Fitting a minibinder to endoribonuclease YbeY

How does a small helical protein hold on to a surface where charged, polar and aromatic side chains lie close together? Covering nonpolar atoms is generally favorable, but polar groups stripped of water need new partners. That was the problem posed by this site on the endoribonuclease YbeY from a Candidatus Uhrbacteria bacterium. All the structures and outcomes here were computed, and none was measured in an assay.

The target sequence, possibly a single domain of the protein, was: MIRPQINQALVPAPSRIALPWLKRLLRAIEKRLRLRGIWTLSIAFVDHRTMRRLNLTYRDRGRVTDILSFAGVGDGQSLGELVLAWPYVRDEAKRNKKSLKEELALLLIHGVLHLVGYDHETARDASKMLPLQEKILQDFLKR

The 64-residue minibinder began as: SDEEILERLAEEAKEIADELVNRFGMPRESAERVARQAYIYQAGKRGITDKERIDEMFEKVMAR

The predicted pose of the binder on its target:
Amino acid sequence: MIRPQINQALVPAPSRIALPWLKRLLRAIEKRLRLRGIWTLSIAFVDHRTMRRLNLTYRDRGRVTDILSFAGVGDGQSLGELVLAWPYVRDEAKRNKKSLKEELALLLIHGVLHLVGYDHETARDASKMLPLQEKILQDFLKR
Amino acid sequence: SDEEILERLAEEAKEIADELVNRFGMPRESAERVARQAYIYQAGKRGITDKERIDEMFEKVMAR
């Protein structure tokens, strides 16, 4: 079970993630991954400048992205940290003509898969991660 | 020296951690984990890979 802690003060109130929605998404991930134990997860929305600074000091395989993942260090029940650039997420949802919640669901699934050790850097790694990511998203969207 | 480099990198990491806590409300423990990973990455880029030296300097600077 993943116990989330989320800081989204930067996000306008109407656009904030409801805790029940987030827990339902995390349960879909846990079920597909058969994740055991109790894990904490920190989620924070930051501005574009802070995301850029993090990208300059920590490279997630050469991409400036709307989400960065920082895996837990194996000393307890921390799954790790996800940092999202709110302006980028907002703008990508608009650009792709997708709901904000659908964009967030995809990003959070992607981030959690990274935290548990999936990668998409090579074609072989991507052949494992991307189908799983899509299955979880479809499970979640179906209800 | 490696120590001077590590100290500068750890000071930058502390600034990042403080910003994450103060501006975005990230728990201190989480902010320090984020900053540590950035610090380790930067140390590695400069050929510094001695885990004990890296960890010792990080802890020293974070305690300031």
């Amino acid at each position: 079970m993943i116990r989330p802690q989320i800081n989204q003060a930067l996000v306008p109130a109407p656009s904030r993630i409801a805790l029940p929605w987030l827990k339902r998404l995390l349960r879909a991930i846990e079920k597909r991954l058969r994740l055991r134990g109790i894990w904490t997860l920190s989620i924070a929305f930051v501005d574009h400048r802070t995301m850029r600074r993090l990208n300059l000091t920590y490279r997630d395989r050469g991409r400036v992205t709307d989400i960065l993942s920082f895996a837990g260090v194996g000393d307890g029940q921390s799954l790790g940290e996800l940092v999202l650039a709110w302006p980028y997420v907002r703008d990508e949802a608009k650009r792709n003509k997708k709901s904000l919640k659908e964009e967030l669901a995809l990003l959070l699934i992607h981030g959690v898969l990274h935290l548990v050790g999936y990668d998409h850097e090579t074609a072989r790694d991507a052949s494992k991660m991307l189908p799983l990511q899509e299955k979880i998203l479809q499970d979640f969207l179906k209800r | 020296s490696d120590e001077e480099i590590l100290e500068r990198l750890a000071e930058e990491a502390k600034e990042i951690a403080d910003e994450l806590v103060n501006r975005f409300g990230m728990p201190r423990e989480s902010a320090e984990r984020v900053a540590r990973q950035a610090y380790i990455y930067q140390a590695g880029k400069r050929g510094i890979t001695d885990k004990e030296r890296i960890d010792e300097m990080f802890e020293k600077v974070m305690a300031r």

The binder's first helix lay against target residues including D47, T50 and R53. A loop led to its second helix, which reached the target's E81, F70, T57 and Y58. Each candidate made one replacement in the parent, meaning the best design so far, and only an improvement was carried forward.

We begin in the second helix, with V34I. Once it was introduced, the binder was predicted to hold the target about as before. Isoleucine rested against the target's F70 and E81 just as valine had, so the extra carbon seemed tolerated but found no new partner.

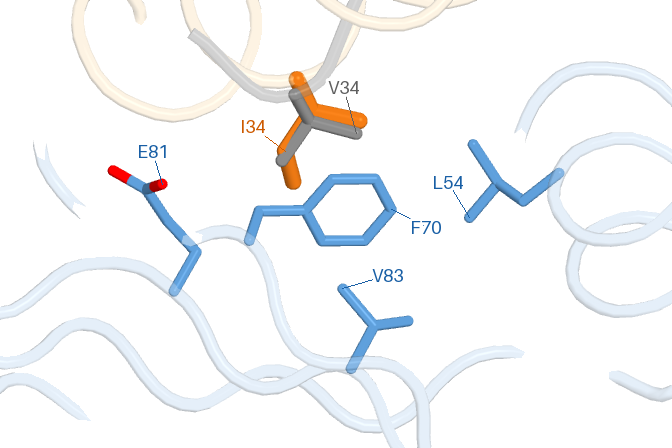
V34I, with the old side chain in gray, the new one in orange, and target residues L54, F70, E81 and V83 in blue. Here and below, any dashes link polar atoms that lie close in one sampled model; the text counts only contacts that most of the models share.

If I16Q was introduced into the first helix, binding was expected to stay about the same. Isoleucine had touched the target's R53 and T57, whereas glutamine leaned on its L54, and the binder's E15 lost a salt bridge to target R53. Apparently this position did not require a strictly nonpolar residue.

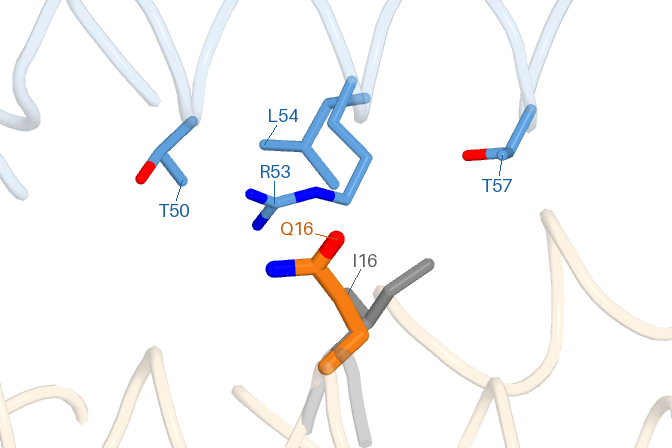
I16Q beside target residues T50, R53, L54 and T57.

Against the target, the I16Y form performed worse than the parent in the predictions. Where isoleucine had met the target's R53 and T57, tyrosine could not be placed reliably, so the contacts offered no explanation.

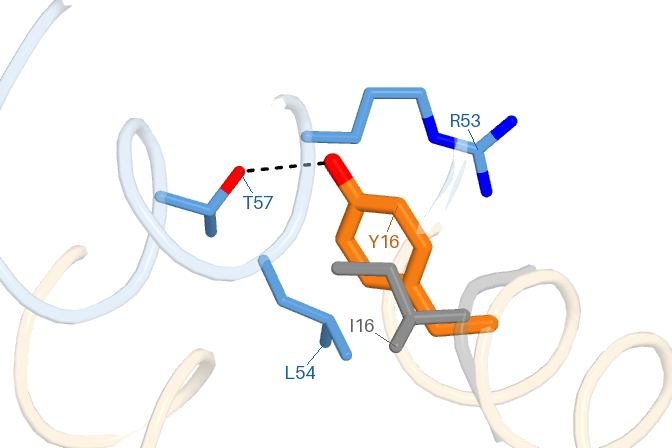
I16Y with target residues R53, L54 and T57.

For the binder in complex with the target, S30R in the second helix was computed to reduce affinity. Serine had nestled against the target's E81 and hydrogen-bonded to it. Arginine can pair with glutamate, but its modelled position was too uncertain to interpret.

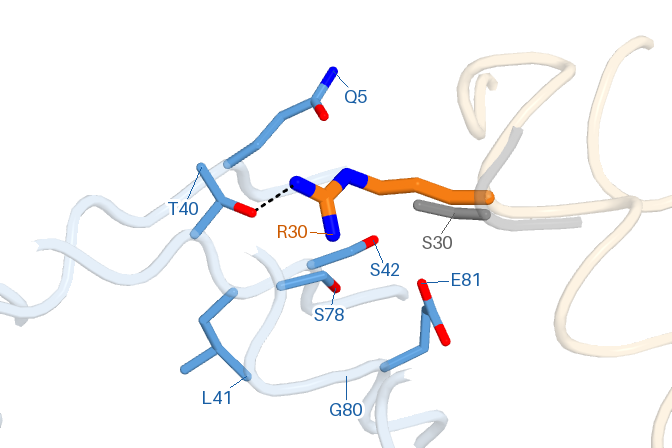
S30R among target residues including Q5, S42, S78 and E81.

The A38F variant, modelled with the target, was seemingly no different as a binder. Like alanine, the ring on the second helix touched the target's T57. Meanwhile the binder's Y41 gained contact with that threonine, I16 lost it, and Q42 lost its hydrogen bond to the threonine's backbone. These shifts may have offset one another.

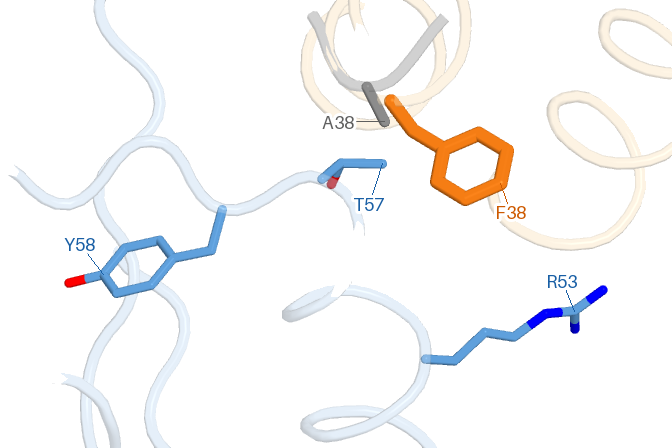
A38F near target residues R53, T57 and Y58.

Once P27M was introduced into the loop, the binder was predicted to hold the target more tightly. Proline had only grazed the target's Q5 and S42, and methionine merely brushed Q5, which explained little. Next door, however, the binder's M26 settled against target A44, although its I16 left target T57. Removing proline's backbone constraint may have let the loop adjust. This candidate became the parent.

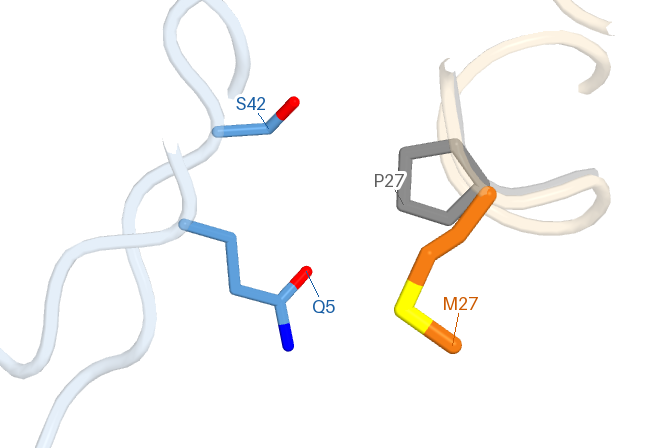
P27M with target residues Q5 and S42.

If R33L was introduced into the second helix, binding was expected to weaken sharply. Arginine had both lain against the target's E81 and formed a salt bridge with it. Leucine kept the contact without the charge, and the binder's S30 no longer pressed on that glutamate. Covering a carboxylate while removing its partner was probably costly.

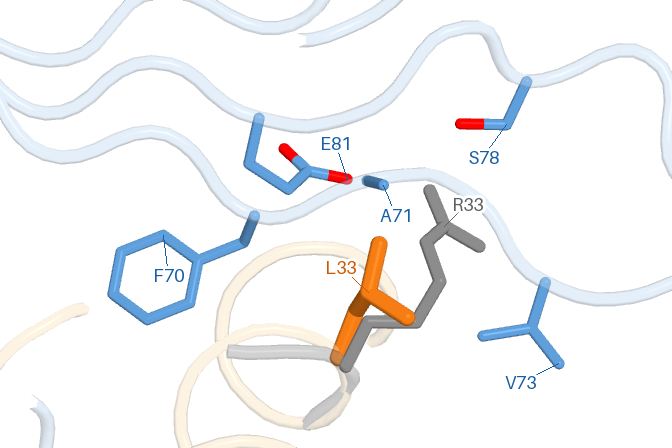
R33L with target residues F70, A71, V73, S78 and E81.

The R23Y form, altered in the first helix, was predicted to perform worse than the parent. Arginine had made a salt bridge to the target's D47, while tyrosine found no lasting partner. A neutral ring was presumably a poor substitute opposite an acid.

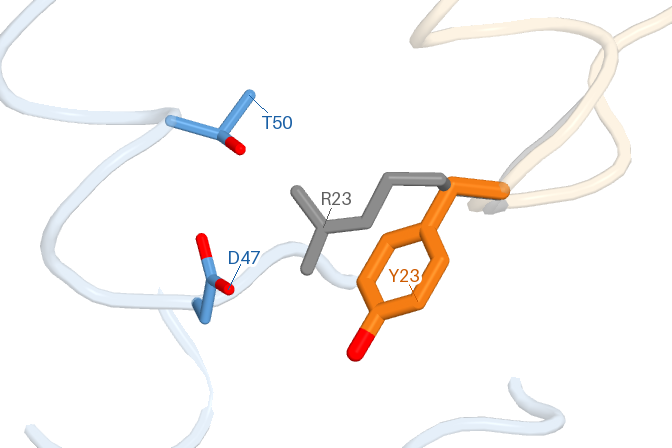
R23Y beside target residues D47 and T50.

Back at binder position 30, S30K was computed to reduce affinity greatly. Serine had rested on the target's E81, and lysine touched both S42 and E81 without forming a salt bridge. The binder's A38 gained contact with target Y58, but its M26 came away from target A44. The longer side chain may have disturbed the nearby loop.

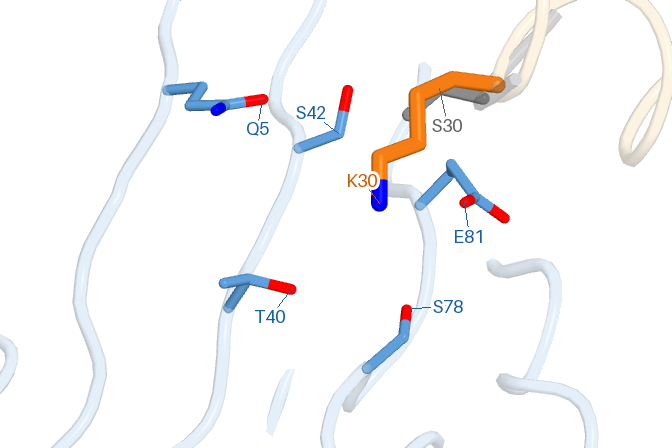
S30K among target residues Q5, T40, S42, S78 and E81.

The S30D variant, modelled in the complex, was seemingly a weaker binder. Aspartate touched and hydrogen-bonded to the target's S42, but brought negative charge close to its E81. With both signs of charge having fared poorly, this position appeared to prefer something small and neutral.

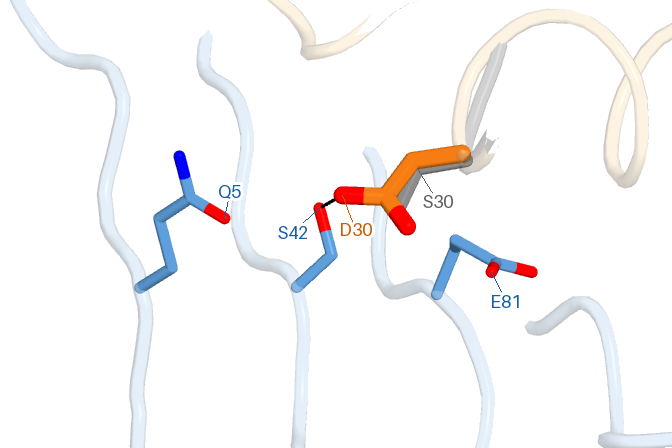
S30D with target residues Q5, S42 and E81.

Once K45H was introduced into the second helix, the binder was predicted to hold the target more loosely. In the current parent, lysine formed a salt bridge with the target's D60. Histidine made no consistent contact, plausibly because it is shorter and mostly uncharged at neutral pH.

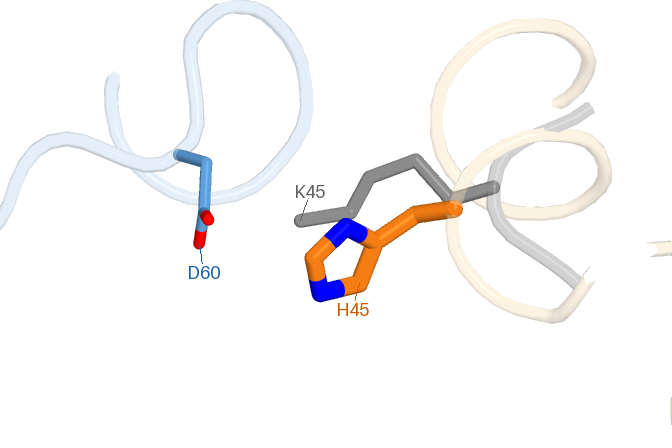
K45H and target residue D60.

If Q37H was introduced into the same helix, binding was expected to improve. Glutamine had lain against the target's Y58 and F70, with hydrogen bonds to Y58 and the backbone of A71. Histidine gave up the hydrogen bond to Y58, kept the rest, and also pressed against A71. A flat ring with polar nitrogens seemed to suit a spot where aromatic side chains met accessible backbone. This candidate, carrying P27M as well, became the parent.

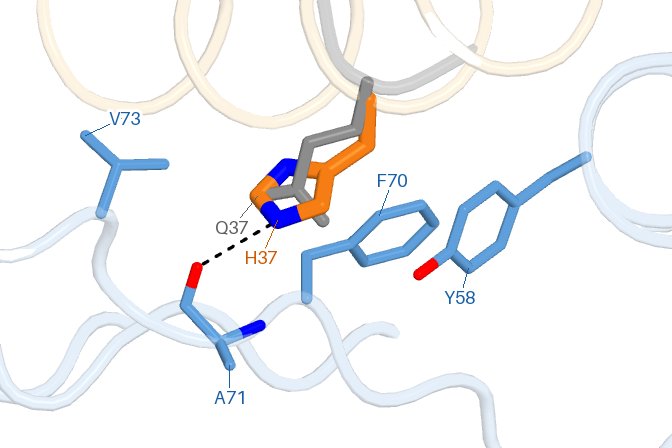
Q37H with target residues Y58, F70, A71 and V73.

Against the target, the V34A form performed far worse than this parent in the predictions. Valine had spanned the target's F70 and E81, but alanine reached only F70. The first helix picked up contacts with target L54 and L10, while the binder's R23, F24 and R33 lost interactions with target T50, D47 and D75, respectively. Valine's bulk may have helped seat the whole binder.

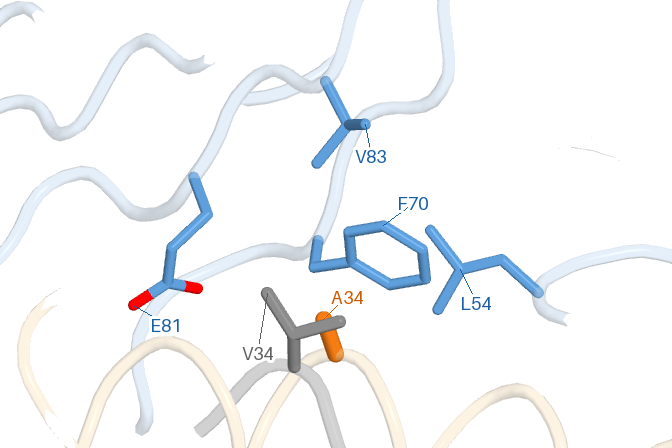
V34A beside target residues L54, F70, E81 and V83.

Tried again in the current parent, I16Y was computed to be a strongly affinity-reducing change. Tyrosine touched the target's R53 and T57, as isoleucine had, and the binder's S30 even gained a hydrogen bond to target E81. The contacts did not account for the loss, though the ring may have been too bulky.

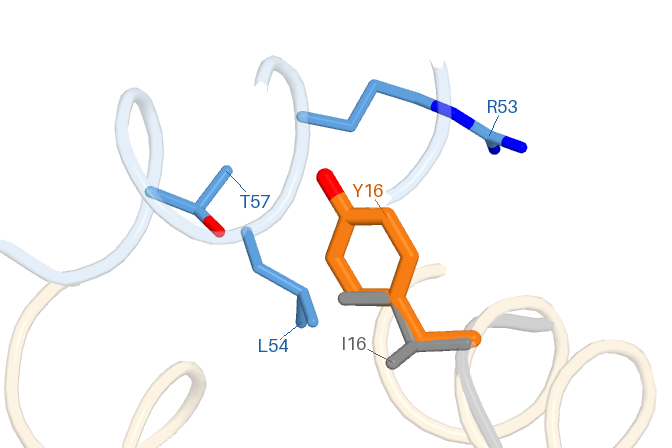
I16Y alongside target residues R53, L54 and T57.

The F24L variant, modelled with the target, was seemingly a much weaker binder. At the end of the first helix, phenylalanine had covered the target's V46, D47 and T50. Leucine no longer reached D47, and the binder's R33 lost its salt bridge to target D75. New backbone hydrogen bonds from binder L24 and G25 to target N7 did not compensate, suggesting that the broad ring mattered.

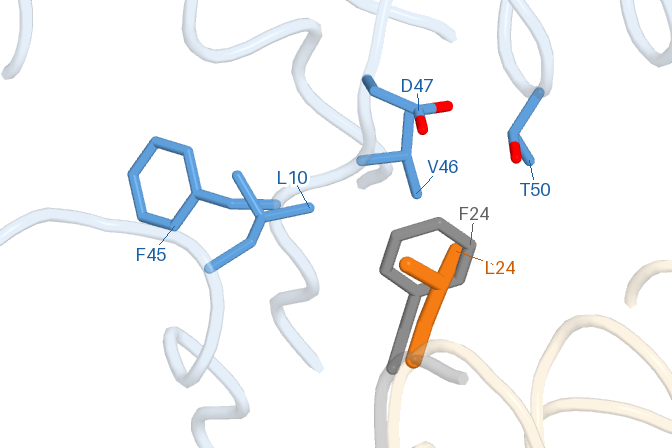
F24L with target residues L10, F45, V46, D47 and T50.

Once H37P was introduced, the binder was predicted to hold the target more loosely. Proline kept only the contact with target F70, giving up Y58, A71 and the backbone hydrogen bond. Contacts also shifted along the first helix and loop. Proline cannot donate a hydrogen bond and tends to distort helices, and either property could have contributed.

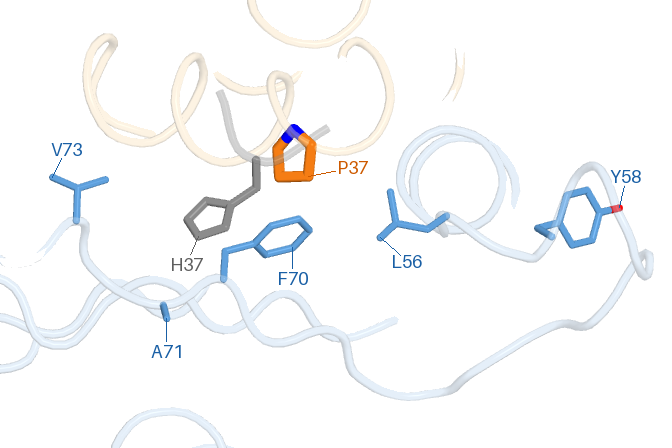
H37P among target residues L56, Y58, F70, A71 and V73.

If A38T was introduced, binding was expected to improve. Alanine had touched only the target's T57, whereas threonine also reached Y58. A small branched side chain apparently fitted this corner in a way that phenylalanine, tried in an earlier parent, had not. This replacement was kept.

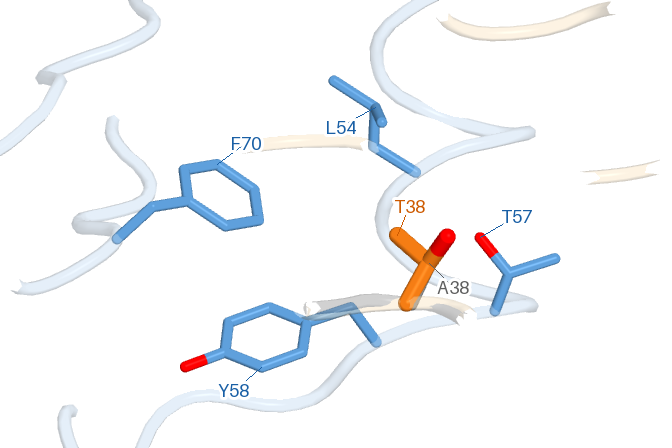
A38T with target residues L54, T57, Y58 and F70.

The best design thus combined P27M, Q37H and A38T. It was predicted to bind far better than the starting design, and its interface was modelled with confidence. Its sequence was: SDEEILERLAEEAKEIADELVNRFGMMRESAERVARHTYIYQAGKRGITDKERIDEMFEKVMAR

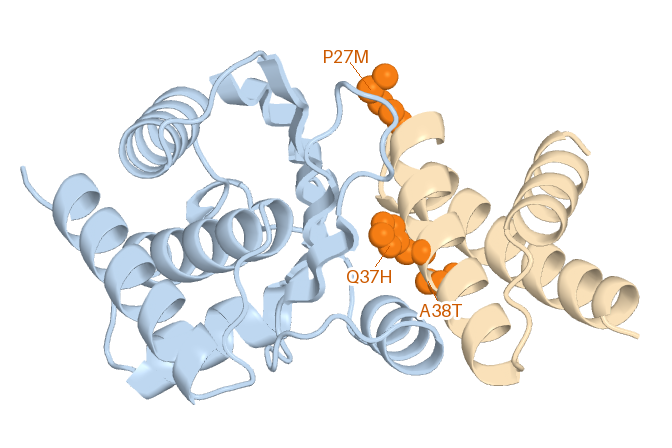
The final complex, with the target in pale blue, the binder in pale orange, and the side chains changed by P27M, Q37H and A38T as orange spheres.

So what did this target want from a binder? The predictions favored well-fitted side chains at the main packing positions: a broad aromatic at binder position 24 over target V46, D47 and T50, valine or isoleucine at 34 against target F70 and E81, and a compact threonine at 38 against target T57 and Y58. At 37 they favored histidine, able both to pack and to hydrogen-bond to the backbone of target A71. In the loop, they preferred methionine to proline at 27.

Around these, the predictions favored positive charges facing the target's acids, with binder R23 opposite D47, R33 opposite E81, and lysine retained at 45, although its bridge to D60 was not seen in the final model. Binder E15 and E19 paired with target R53, but were never varied. The replacements to avoid were uncharged substitutes for those basic residues, a charged residue in place of the small serine at 30, tyrosine at 16, proline at 37, and smaller side chains at 24 or 34.